# Shaping a minibinder for a MULE transposase domain

A phenylalanine projects from a β-strand of the target, a MULE transposase domain-containing protein from Malvoideae. An 89-residue minibinder is modelled against it, laying a strand alongside the target's and a helix over the aromatic ring.

Target sequence: MTVQKVTPNSPPHFKRFYVCFDSLKKGWKEGCRPILRLDGCFLKGPFKSELLSAVGRDANNQMYPVAWAIVEVECTDSWAWFLNLLAPDLNLEDGFGFTIISDQQKGLEIAINDVLPRVEHRNCARHVFANWIGRKKAKSYEFDF

Starting binder: MSISEYIEEVKELLKQNGIHVEFEFSEDESEDEEKFAISIILKLLKSFEDFVDKELGSYPDEGSFEKVVEFDMSFLKSLIEELEKGKDR

The two are predicted to dock like this:
């Protein structure tokens, strides 16, 4: 393992990493609804990074993943960094005409207001209730668009 | 060639192959550590590409996103462990 200067419980070699495939962003712009679900997930094990994701919906309302990031922690700075990279990739500009769906992730609302001030932000009420008790499945996708 | 030039070359090559990436390193990383981290990022990119191809065809229903996230994390962990073992050769 390459040694990093970060704490002993942070084994990765990079601070943060973003990826977006051209085929996915082009397909999203051409064929998907103007809706993105933003979600964050803790990585298991000794690796203390978090995965941020942006997932769209195609014309048949099927899941369409668009972009990802690996960050040290889910917070306003991480989400702002992710959104600042995602917005140009998807031509979101200030967010007008688009909808973001999310749970109550830490720091996300502030980041959305900073980066995409005109986007319509919706919290998924069903995910908020279910996320705490061990909803490991996406049972509420039909209500989340 | 400087490490900054190498990083920009890698980003440009990925862009030419349809992959937009951005990454940051810890402030005190050496050039060798940055090159190693780039090699990990390239392997992670291939893993993400393969995963997306599989999941777009495999899981259109209610469980797809949650499975994607869990599976992706497991694969990333395994890839990092394999790269760490390779440095012992």

All structures and outcomes here are computational predictions, so effects on binding are plausible estimates, not measured results. Each mutant is built from and compared with the best design so far, called the parent. Substitutions always refer to the binder.

## 1. F23D/E24L

In the binder's strand, Phe23 rests against target Phe17, while Glu24 forms a salt bridge with target Arg16 and a hydrogen bond with target Trp81. The calculation strongly disfavors this mutant and finds no reliable placement for it. Putting charge at a hydrophobic contact while removing it from a polar one probably spoils both.

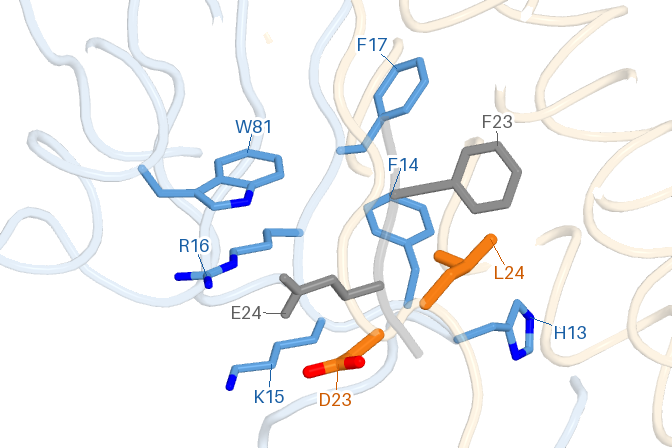
F23D/E24L overlaid on the parent's pose near target Arg16, Phe17 and Trp81, with old side chains gray, new ones orange and target residues blue. Throughout, dashed lines are the polar contacts of just the one model drawn; the text counts only contacts that most of the models share.

## 2. F36E/A37Y

Phe36 and Ala37, in helix 2, make no lasting contact with the target. The mutant is a better predicted binder and becomes the parent. The binder repositions, both new side chains meet target Pro12, and binder Ser26 gains a backbone hydrogen bond with target His13. Engaging this loop may explain the gain, since tyrosine rings stack well on proline.

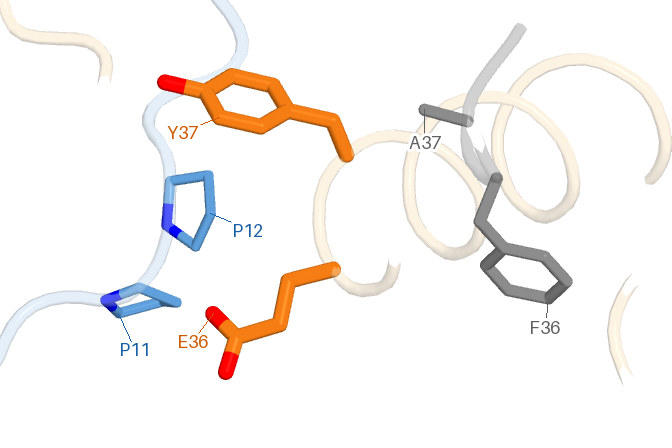
F36E/A37Y beside target Pro11 and Pro12, with the old binder overlaid on the new pose.

## 3. G18S/L44R

Gly18, in a loop, shares a backbone hydrogen bond with target Asp22; Leu44, in helix 2, touches target Phe14. By the model, this mutant is far less likely to bind, and no dependable complex emerges. Arginine may be ill suited to the aromatic surface, and serine may restrict a backbone shape that glycine allows.

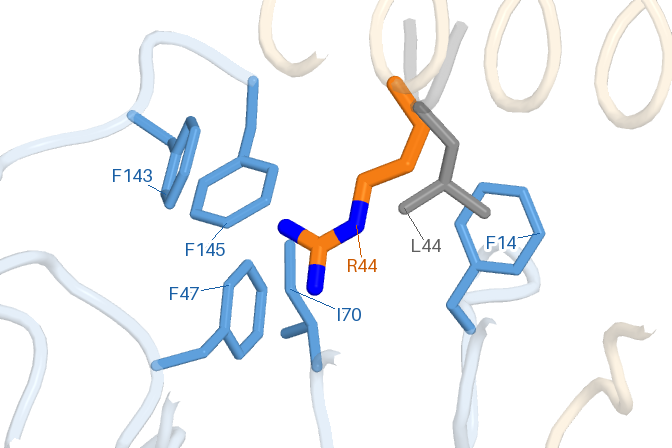
L44R near target Phe14, Phe143 and Phe145.

## 4. E24D/L56D

Glu24 reaches target Lys15, Arg16 and Trp81, and Leu56 in helix 2 lies against target Pro65. These substitutions are predicted to be very harmful. In a shifted complex, the shorter Asp24 keeps only Arg16 of those partners, and Asp56 loses contact. Both side-chain reach and hydrophobic cover seem to matter.

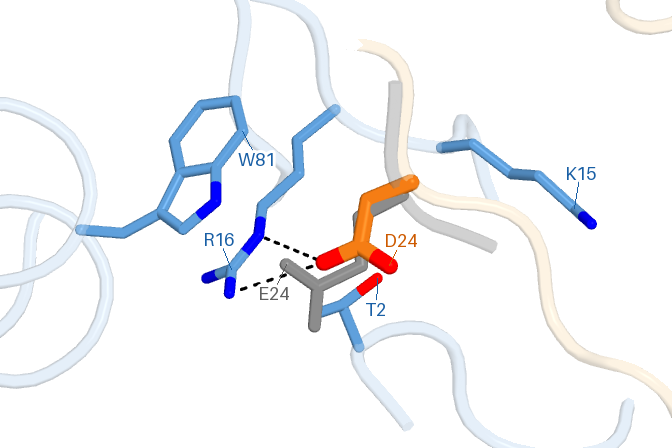
E24D with target Lys15, Arg16 and Trp81.

## 5. L44R/D72A

Leu44 contacts target Phe14, while Asp72 in helix 3 touches target Phe21 and hydrogen-bonds to target Ser23. The result is a much poorer predicted binder. The binder moves, Arg44 finds no stable partner, and Ala72 only grazes target Trp68. Losing a hydrophobic contact and a polar anchor together is the likely cost.

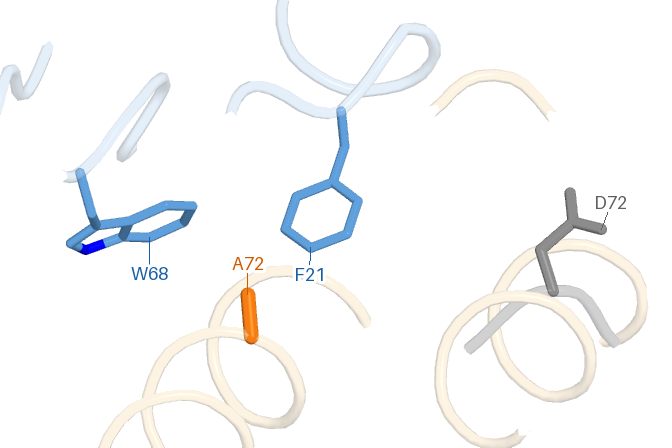
D72A near target Phe21 and Trp68, with the old binder overlaid on the new pose.

## 6. S26K/V68N

Loop residue Ser26 bonds through its backbone to target His13, and Val68 in helix 3 touches target Ser23 and Leu24. The pair is predicted to be harmless but no improvement, so the parent stays. Lys26 adds a salt bridge to target Glu72, and Asn68 trades target Leu24 for a hydrogen bond to target Tyr64. Gains and losses may cancel.

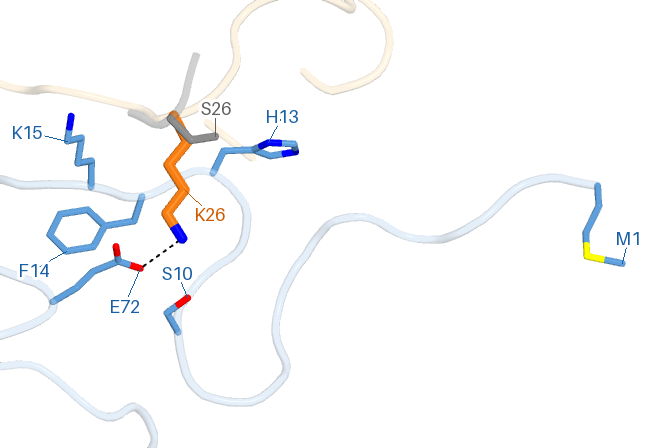
S26K near target His13 and Glu72.

## 7. F65H/D72A

Phe65 in helix 3 covers target Tyr64 and Pro65; Asp72 holds target Phe21 and Ser23. The calculation disfavors the mutant. His65 retains only Tyr64, Ala72 meets target Trp68 instead, and the displaced binder loses some contacts with target Pro12 and His13. Smaller side chains apparently hold helix 3 less well, though neither substitution is tested alone.

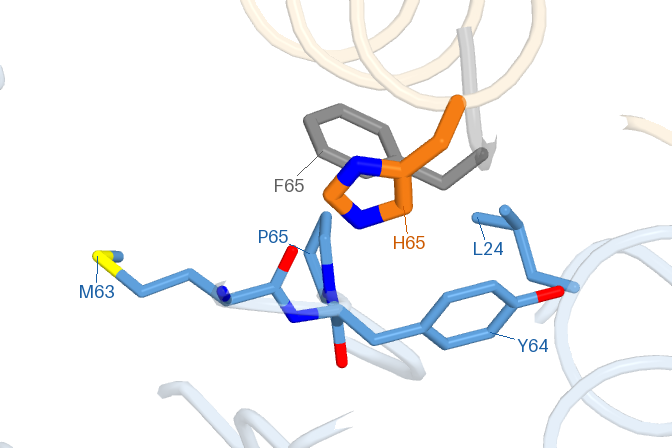
F65H with target Tyr64 and Pro65.

## 8. F23V/S58L

Phe23 leans on target Phe17, whereas Ser58 in helix 2 has no steady partner. This mutant is less likely to bind, by the model. Val23 still touches Phe17 and Leu58 reaches target Lys136, but binder Val68 loses its backbone hydrogen bond to target Ser23. Valine may cover the ring less fully than phenylalanine.

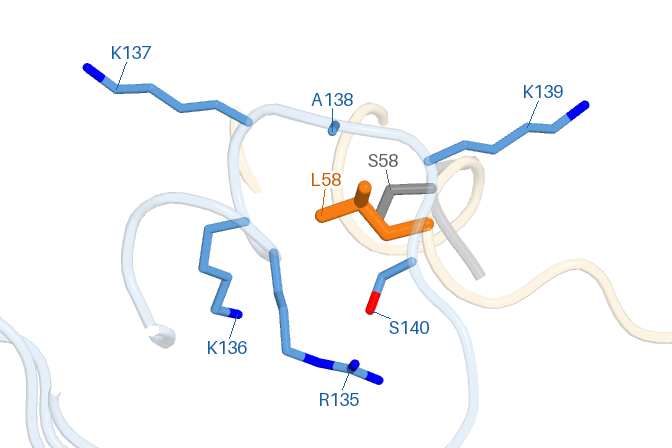
S58L near target Lys136 and Lys139.

## 9. V21I/F48I

Val21, in the strand, contacts target Phe17 and Val19. Phe48, in helix 2, touches both of these plus target Phe21 and Trp68. The calculation favors the mutant, which becomes the parent. Ile21 keeps only Val19 and Ile48 only Phe17, so the contacts do not explain the gain. Perhaps enlarging one side chain while shrinking the other improves their fit.

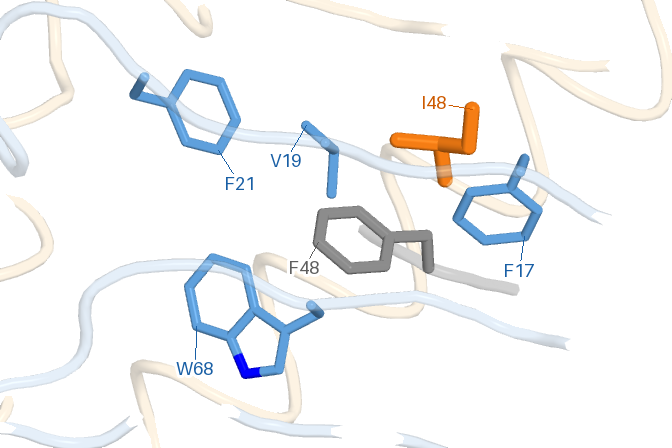
F48I with target Phe17, Val19, Phe21 and Trp68.

## 10. G18R/V68I

Gly18 makes its backbone bond to target Asp22, and Val68 sits against target Ser23 and Leu24. Together the substitutions are predicted to be very harmful. Arg18 preserves the bond, but the binder shifts, Ile68 leaves Ser23, and helix 2 loses contacts with target Pro65 and Trp68. Replacing glycine may strain the loop.

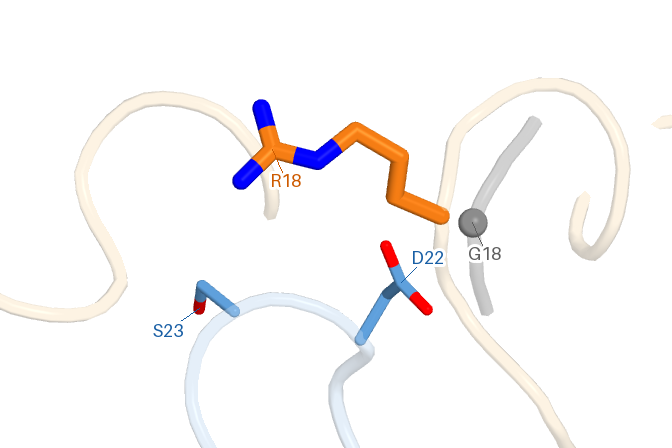
G18R beside target Asp22 and Ser23.

## 11. I40V/V68I

Ile40 in helix 2 touches target Pro12, and Val68 again starts against target Ser23 and Leu24. This is a poorer predicted binder. Both positions keep their partners, and Val40 even adds target Phe14, so the contacts offer no clear cause.

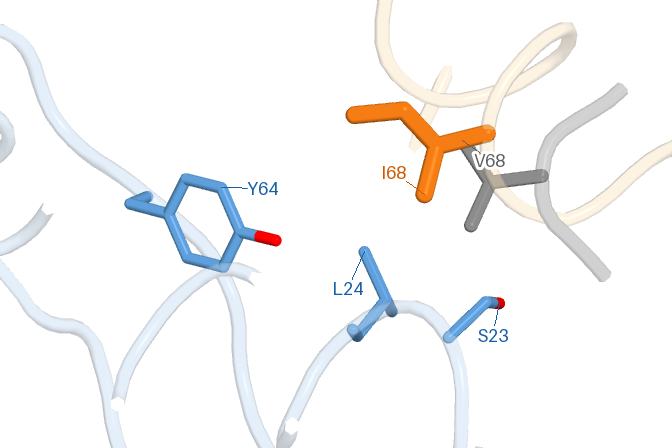
V68I near target Ser23, Leu24 and Tyr64.

## 12. I40M/V52W

Within helix 2, Ile40 meets target Pro12 and Val52 meets target Phe21. The mutant is strongly disfavored by the calculation. Met40 extends to target His13 and Phe14, and Trp52 to target Leu24 and Trp68, yet binder Glu55 and Leu56 lose target Trp68 and Pro65, respectively. The bulky tryptophan may prop the helix away.

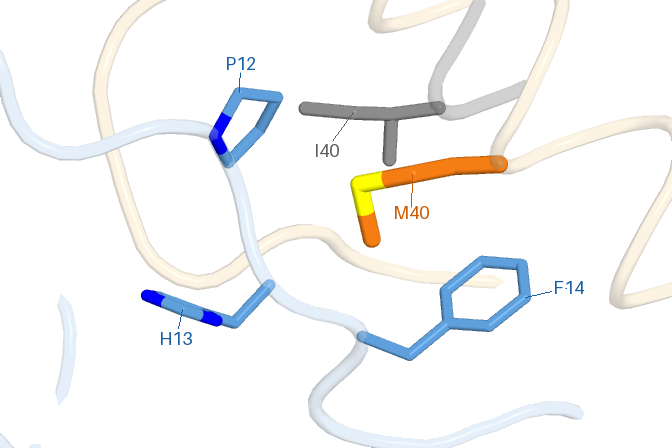
I40M with target Pro12, His13 and Phe14.

## 13. F65N/D72Q

Phe65 lies over target Tyr64 and Pro65, while Asp72 engages target Phe21 and Ser23. By the model, this mutant is much less likely to bind. Gln72 keeps both partners, but Asn65 exchanges Tyr64 for target Leu24, and the shifted helix 2 loses contacts with target Phe14 and Pro65. As with histidine earlier, a polar residue seems a poor replacement for Phe65.

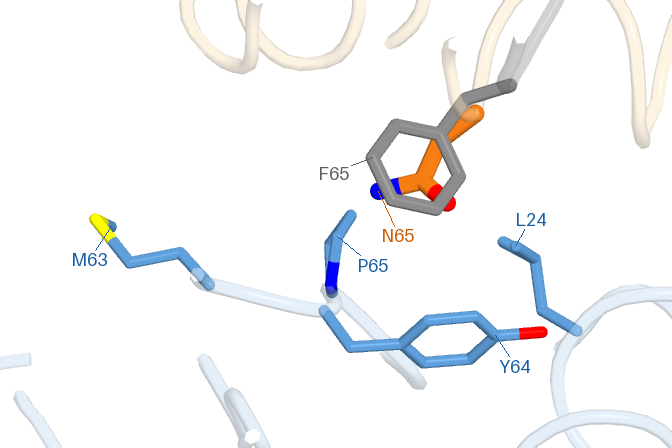
F65N near target Leu24, Tyr64 and Pro65.

## 14. D53Y/S64K

Neither Asp53 in helix 2 nor Ser64 in helix 3 contacts the target consistently. The pair is predicted to be helpful and is carried forward. Tyr53 still has no partner, while Lys64 forms a salt bridge with target Asp58. That charge pair is the likeliest explanation, although tyrosine could act indirectly.

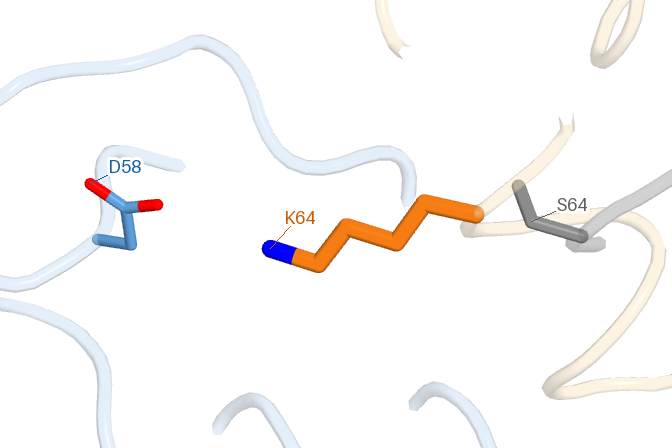
S64K with target Asp58.

## 15. I19T/L56R

Ile19, in the strand, rests on target Phe21, and Leu56 contacts target Pro65 and Trp68. The mutant is a far poorer predicted binder, with no trustworthy docked arrangement. Both substitutions bring polar groups to hydrophobic surfaces, where shedding water is probably costly.

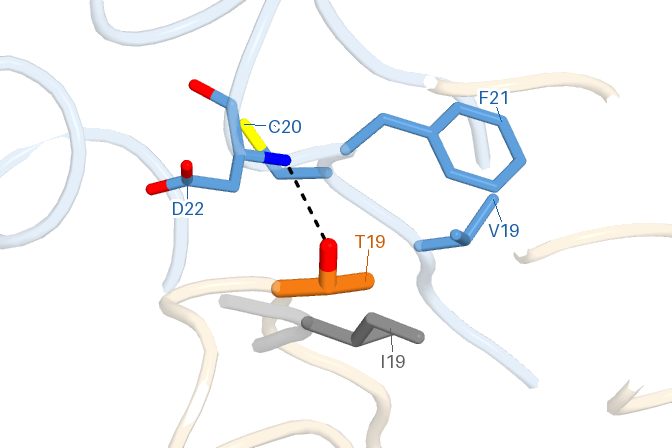
I19T near target Val19 and Phe21.

## 16. S58K/F71I

Ser58 now hydrogen-bonds to target Lys139, while Phe71 in helix 3 makes no regular target contact. The calculation is essentially indifferent to this pair, and the parent is retained. Neither new side chain holds the target, suggesting that the serine's hydrogen bond is dispensable.

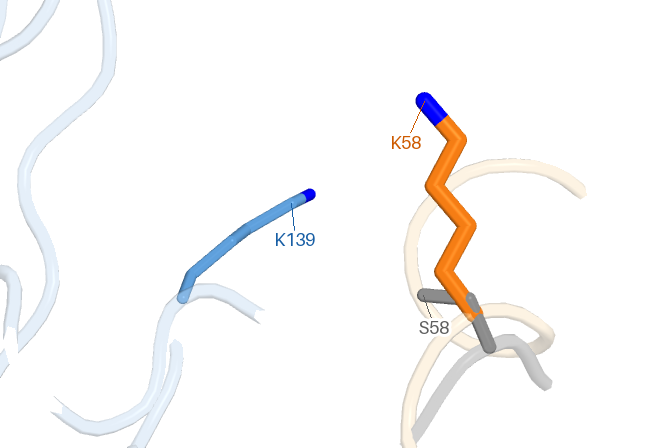
S58K near target Lys139.

## What the target wants

The best design is mutant 14, which combines V21I, F36E, A37Y, F48I, D53Y and S64K. It is a far better predicted binder than the start, with a confidently modelled interface.

Final binder: MSISEYIEEVKELLKQNGIHIEFEFSEDESEDEEKEYISIILKLLKSIEDFVYKELGSYPDEGKFEKVVEFDMSFLKSLIEELEKGKDR

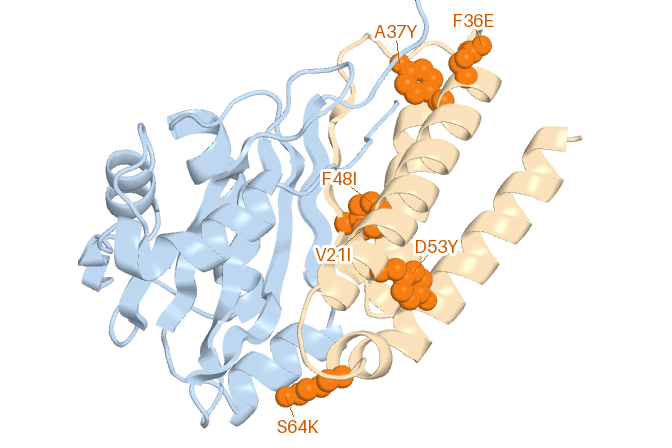
The final complex, with the target pale blue, the binder pale orange and substituted side chains as orange spheres.

Because substitutions came in pairs, individual preferences remain inferences. The predictions favor a binder strand paired with target Lys15 through Cys20, preceded by glycine at position 18. Binder Ile19, Ile21 and Phe23 supply hydrophobic cover for target Phe21, Val19 and Phe17, while Glu24 has the length and charge to reach target Arg16 and Trp81.

In the binder's helices, the predictions favor nonpolar side chains of moderate size at 40, 44, 48, 52 and 56, facing target Pro12, Phe14, Phe17, Phe21, Pro65 and Trp68. Binder Phe65 suits target Tyr64 and Pro65, and Asp72 provides a hydrogen bond to target Ser23. The favored additions at the margins are Glu36 and Tyr37 near target Pro12, and Lys64 opposite target Asp58.

The predictions argue against polar or charged groups at the central hydrophobic contacts, replacing binder Gly18, shortening Glu24 or Asp72, and adding bulk at binder positions 52 or 68. A side chain that touches more of the target does not necessarily make a better predicted binder.